Q: The target is neocarzinostatin: MVPISIIRNRVAKVAVGSAAVLGLAVGFQTPAVAAAPTATVTPSSGLSDGTVVKVAGAGLQAGTAYDVGQCAWVDTGVLACNPADFSSVTADANGSASTSLTVRRSFEGFLFDGTRWGTVDCTTAACQVGLSDAAGNGPEGVAISFN

The starting nanobody, numbered sequentially along its chain, is: QVQLVETGGGLVQPGGSLRLSCTASGFLFAFFDMNWVRQAPGKGLEWLSGIESVDGTTYYADSVKGRFTISRDNAKNTLYLQMNSLQPDDTAVYFCAKSRPSRGPGFGDLDPLDYWGQGTQVTVSS

A: All structures and binding outcomes here are computed predictions, not measurements.

Q: The first round makes the edit R103→Y in the binder's CDR3. Would this variant bind more weakly than the starting design, or more strongly?

A: More weakly, the prediction says. The arginine forms a salt bridge with target D85, while also lying near the like charge of target R104. Tyrosine replaces that flexible, charged side chain with a neutral ring. The variant has no reliable modelled pose, so it is unclear whether losing the arginine or accommodating the ring is the problem. The starting design remains the incumbent.

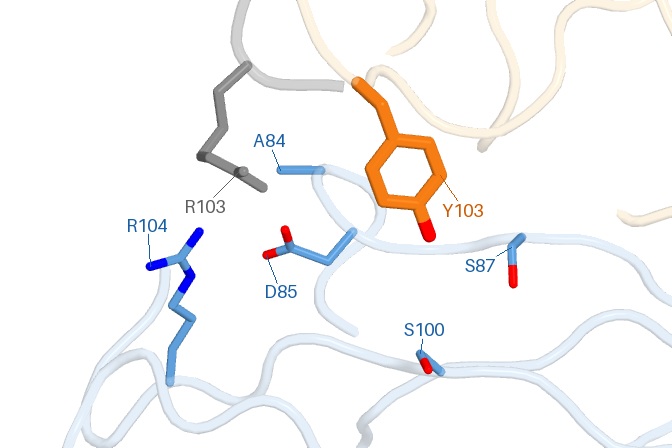
R103→Y is laid onto the earlier pose near target A84, D85, S87, S100 and R104, with the old side chain gray, the new one orange and target residues blue. Here and below, any dashes link polar atoms that lie close in one sampled model; the discussion ignores those that don't recur across predictions.

Q: Will F31→M, in CDR1, let the binder engage the target more strongly?

A: No, it is predicted to engage less strongly. Binder F31 rests against a largely hydrophobic patch made of target C81, P83, F86, F110, L111 and F112. Methionine is also nonpolar, but the variant cannot be placed with confidence. A reasonable inference is that this phenylalanine-rich patch suits a flat, rigid ring better than a flexible chain. F31 stays.

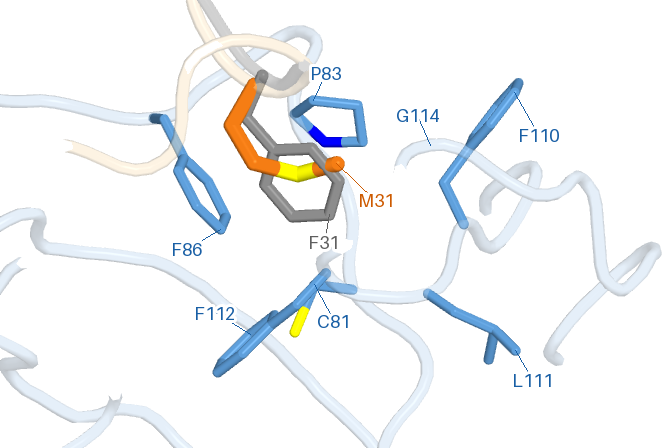
F31→M is shown among target C81, P83, F86, F110, L111 and F112.

Q: How does R100→W, in CDR3, compare with the incumbent?

A: It is expected to underperform by a wide margin and is dropped. Binder R100 lies against target S87, a small polar residue on a strand. Tryptophan's broad double ring may be hard to fit where arginine can bend, although there is no dependable pose to show a clash.

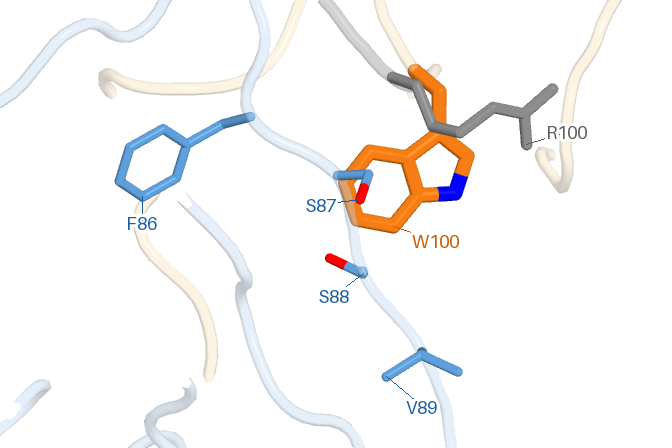
R100→W is overlaid on the earlier pose beside target F86, S87, S88 and V89.

Q: Would F32→R, in CDR1, make binding weaker or stronger?

A: Stronger, according to the prediction. The phenylalanine sits against target D67, F86 and S87, whereas the arginine forms a salt bridge with D67. Giving that carboxylate a positive partner plausibly explains the gain. The binder also shifts: its P101 gains contact with target S88, while hydrogen bonds from its L28 backbone, K98 and Y115 to target D67, S88 and T90, respectively, disappear. Despite those losses, this variant becomes the incumbent.

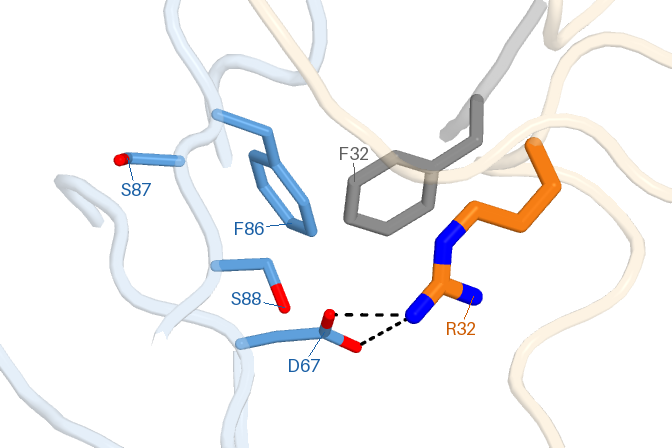
F32→R is shown with target D67, F86, S87 and S88.

Q: Will V54→Y in CDR2, together with P101→S in CDR3, strengthen engagement?

A: No, predicted binding weakens. Binder Y54 meets target P83 and F110, as valine does. Binder P101 rests on target S87 and S88, but serine only grazes target F86. The pose moves, bringing binder L28 against F86 and adding hydrogen bonds from binder R32 and S102 to the target backbone at S87 and P83, respectively. Lost proline packing may outweigh those additions, but the two edits cannot be separated here. Neither is kept.

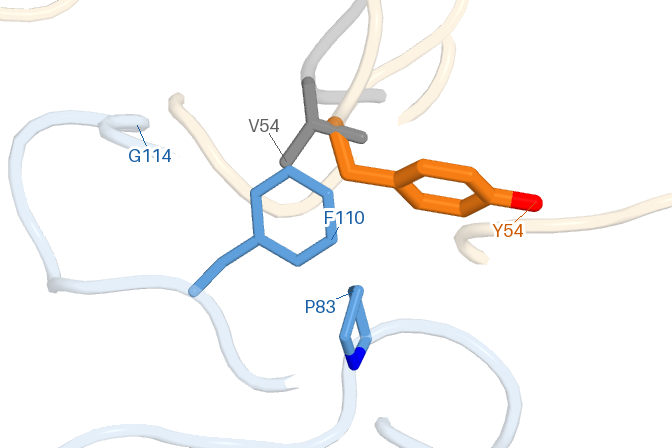
V54→Y is shown beside target P83, F110 and G114.

Q: How does the binder fare with R32→F and the CDR3 edit P112→G?

A: It is predicted to fall far below the incumbent, with no trustworthy pose. Restoring phenylalanine removes the salt bridge to target D67. Binder P112 has no lasting target contact, though glycine there could loosen the loop. Either edit might contribute, and both are discarded.

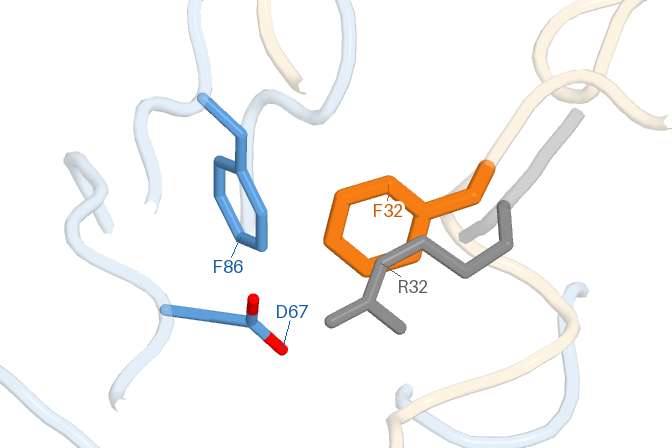
R32→F is shown with target D67 and F86.

Q: Would R32→F paired with S102→T, in CDR3, bind more weakly or more strongly?

A: More weakly, by prediction. The positive partner for target D67 is again missing. Binder S102 only brushes target F86, and the variant's placement is too uncertain to say what threonine's extra methyl does. The reversion shared with the previous round is the natural suspect, though neither round isolates it. The incumbent stands.

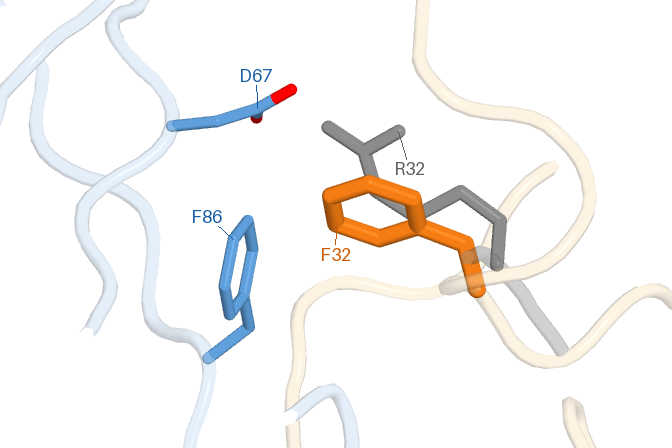
The R32→F edit of this pair appears beside target D67 and F86.

Q: Will F31→Q with V54→F give a firmer hold on the target?

A: No, the computed hold is much weaker, and no convincing pose emerges. Glutamine puts a polar amide where binder F31 covers the hydrophobic patch, while phenylalanine adds bulk where binder V54 meets target P83 and F110. The result fits a need for the ring at 31, as the methionine variant suggests, but crowding at 54 may also matter. Both edits are dropped.

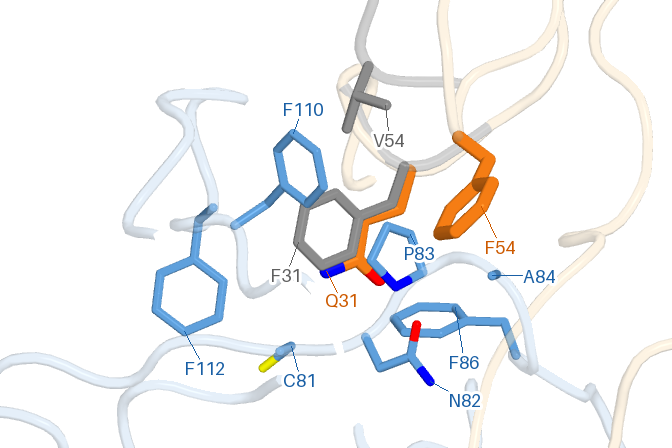
F31→Q and V54→F are laid onto the earlier pose near target C81, P83, F86, F110 and F112.

Q: Evaluate L28→T in CDR1 with S53→K in CDR2 against the incumbent.

A: The pair is predicted to outperform it. Binder L28 leans on target F112, while threonine, with its hydroxyl, makes a hydrogen bond to target D67. Binder S53 scarcely reaches target P83, but the longer lysine settles against it, plausibly using its methylene groups to cover the proline ring. The pose shifts too, so neither new contact can claim the gain alone. Both edits join R32 in the new incumbent.

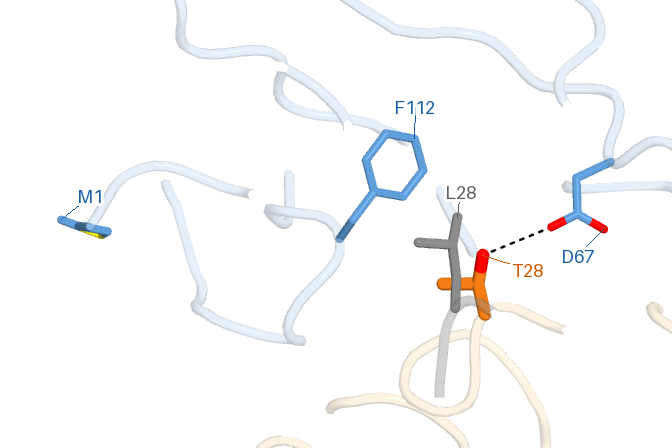
L28→T is shown with target M1, D67 and F112.

Q: Would the CDR2 edits V54→P and D55→I weaken binding or strengthen it?

A: They are expected to weaken it. Proline retains the valine's contacts with target P83 and F110. Isoleucine removes the negative charge of binder D55 from near target E108, but finds no stable contact of its own. Relieving that repulsion ought to help, so the contacts do not explain the decline. Proline might strain the loop backbone. Neither edit carries forward.

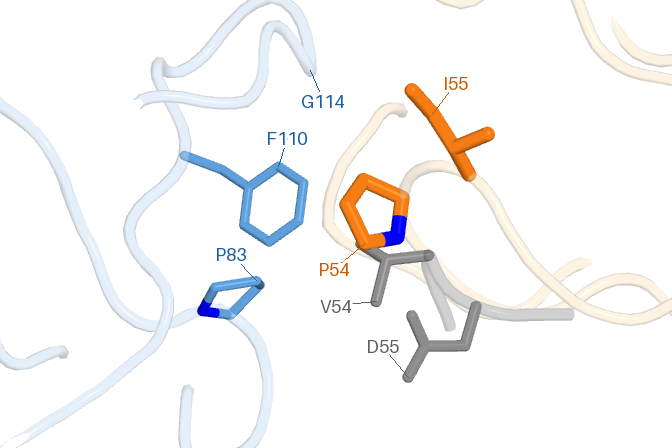
V54→P and D55→I are shown near target P83, F110 and G114.

Q: Will K53→A alone let the binder engage more strongly?

A: No, modelled engagement is weaker. Lysine reaches target P83, whereas alanine's single methyl makes no consistent contact. This suggests that reach at binder position 53 matters, although the edit also removes a positive charge. K53 stays.

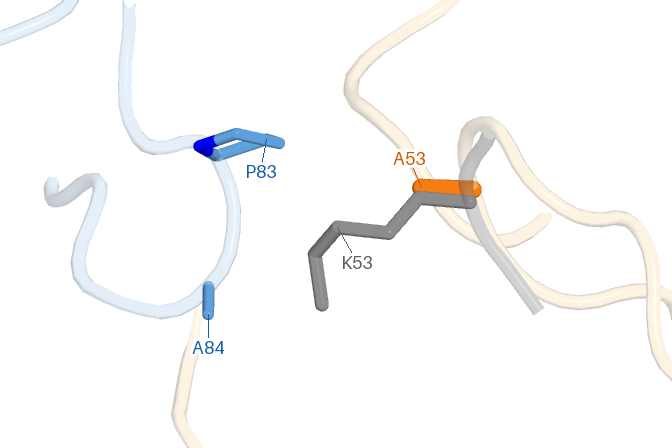
K53→A is shown beside target P83 and A84.

Q: How does K53→A combined with R103→P compare with the incumbent?

A: It is predicted to underperform. The binder loses both the lysine's contact with target P83 and the arginine's packing and salt bridge with target D85, and neither replacement holds on to the target. Since K53→A is unfavorable by itself, this says little against proline at 103. The incumbent is unchanged.

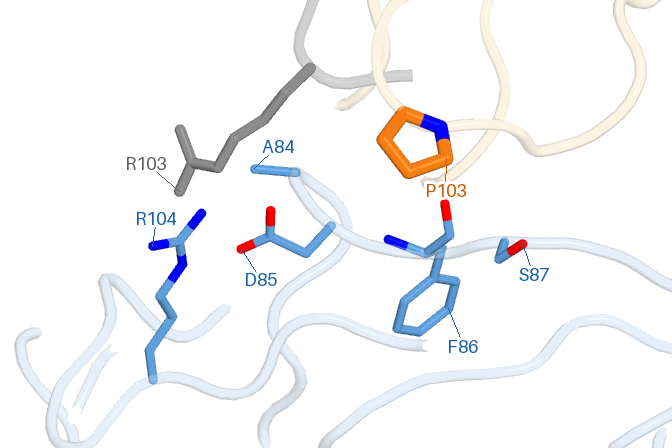
R103→P is shown with target A84, D85, F86, S87 and R104.

Q: Would R32→F on its own bind more weakly than the incumbent, or more strongly?

A: Far more weakly, the prediction indicates, and the binder no longer has a well-defined placement. With the reversion isolated, the case for arginine is clearer: a neutral ring apparently cannot replace its charge pairing with target D67. R32 is retained.

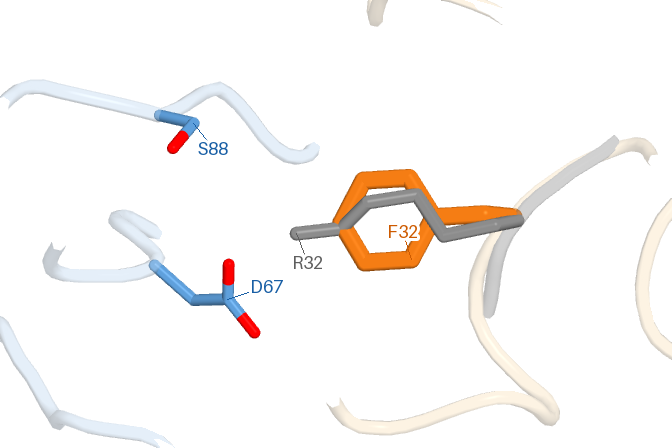
R32→F is superimposed on the earlier pose beside target D67 and S88.

Q: Will R103→P alone make engagement stronger?

A: No, it is predicted to be about as strong. Proline gives up the salt bridge with target D85 and only skims target F86, while binder V54 loses contact with target P83. The edit also removes a positive charge near target R104, so lost attraction and relieved repulsion may roughly cancel. The bridge looks dispensable here, which suggests that tyrosine's earlier setback reflects its ring or the different design around it. The incumbent keeps R103.

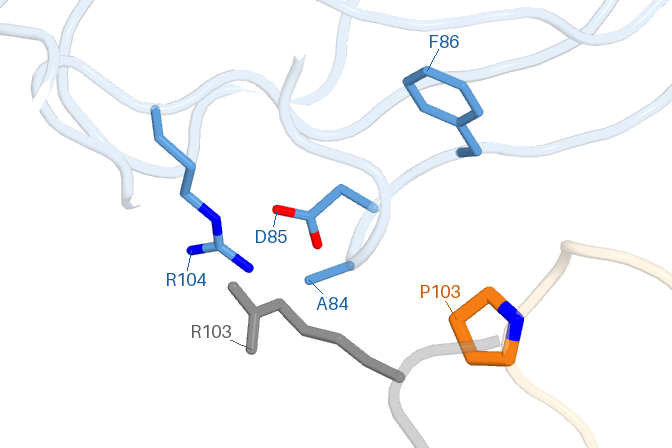
R103→P is shown near target A84, D85, F86 and R104.

Q: What is the effect of V54→W together with P101→W?

A: The variant is expected to do far worse than the incumbent. Binder V54 fits against target P83 and F110, and binder P101 against target S87 and S88. Two tryptophans may overfill places occupied by compact side chains, but no reliable pose shows this, and either could be responsible. Both are rejected.

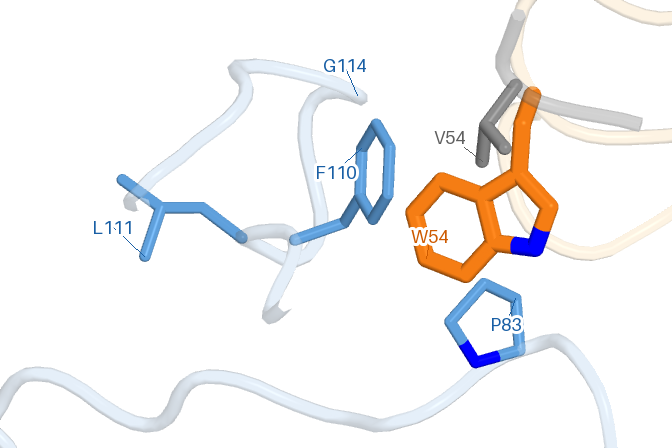
V54→W is shown with target P83, F110, L111 and G114.

Q: Would G104→D, in the binder's CDR3, give weaker or stronger binding?

A: Stronger, as predicted for this variant, which becomes the incumbent. Neither glycine nor aspartate makes a persistent target contact, so the contacts offer no explanation. Aspartate could restrict the loop's flexibility or change the local charge beside binder R103, but both ideas are conjecture.

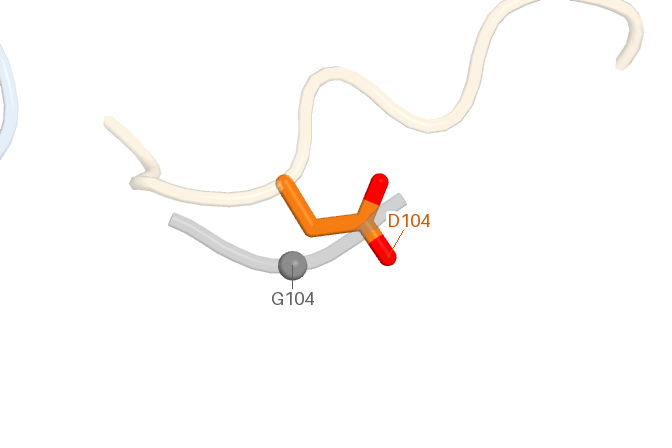
G104→D is shown with no target residue close enough to be drawn.

Q: With D104 in place, will K53→A let the binder engage more strongly?

A: No, predicted engagement is far weaker. Once more, lysine lies against target P83 and alanine makes no lasting contact. The direction agrees with the earlier single edit, though the contacts do not explain the larger penalty. K53 is kept.

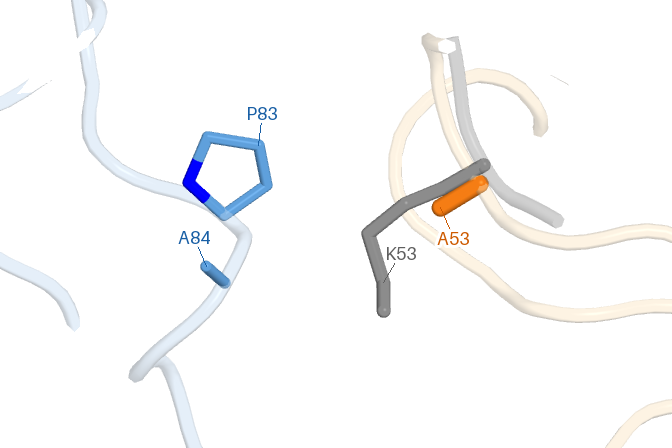
K53→A in the D104 design is shown beside target P83 and A84.

Q: Which design comes out best overall?

A: The one carrying L28→T, F32→R, S53→K and G104→D. It is predicted to bind far better than the starting design, with moderate confidence in its modelled interface.

Its sequence is: QVQLVETGGGLVQPGGSLRLSCTASGFTFAFRDMNWVRQAPGKGLEWLSGIEKVDGTTYYADSVKGRFTISRDNAKNTLYLQMNSLQPDDTAVYFCAKSRPSRDPGFGDLDPLDYWGQGTQVTVSS

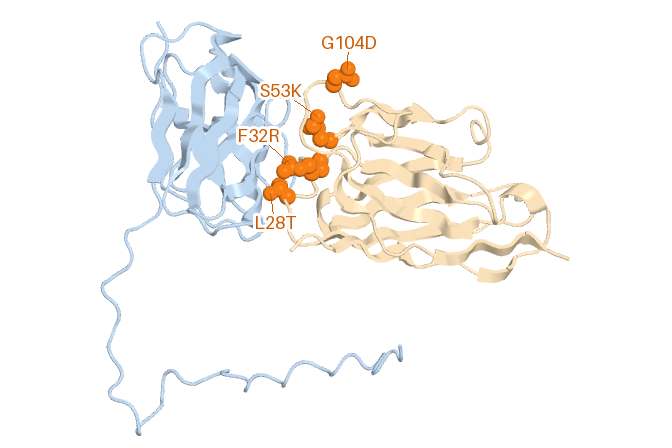
The whole final complex is shown with the target pale blue, the binder pale orange and the side chains that differ from the start as orange spheres.

Q: What does this target want from a binder?

A: The predictions favor an aromatic ring at binder position 31, covering the hydrophobic patch around target P83, F86, F110 and F112. They also favor arginine at 32 to pair with target D67, and a long side chain such as lysine at 53 to reach target P83. Single edits support all three.

Compact residues appear to suit binder 54, against target F110, and binder 101, along target F86, S87 and S88, though the preference for valine and proline there rests on paired edits. Threonine at 28 is likewise never isolated, and in the final model it lies against target F112 without the earlier hydrogen bond to D67. Aspartate at binder 104 is favored over glycine for no visible reason, while the salt bridge from binder R103 to target D85 appears optional.

The predictions argue against methionine at binder 31, phenylalanine at 32, alanine at 53, tryptophan at 100 and tyrosine at 103, and, less certainly, against large aromatic side chains at 54 and 101.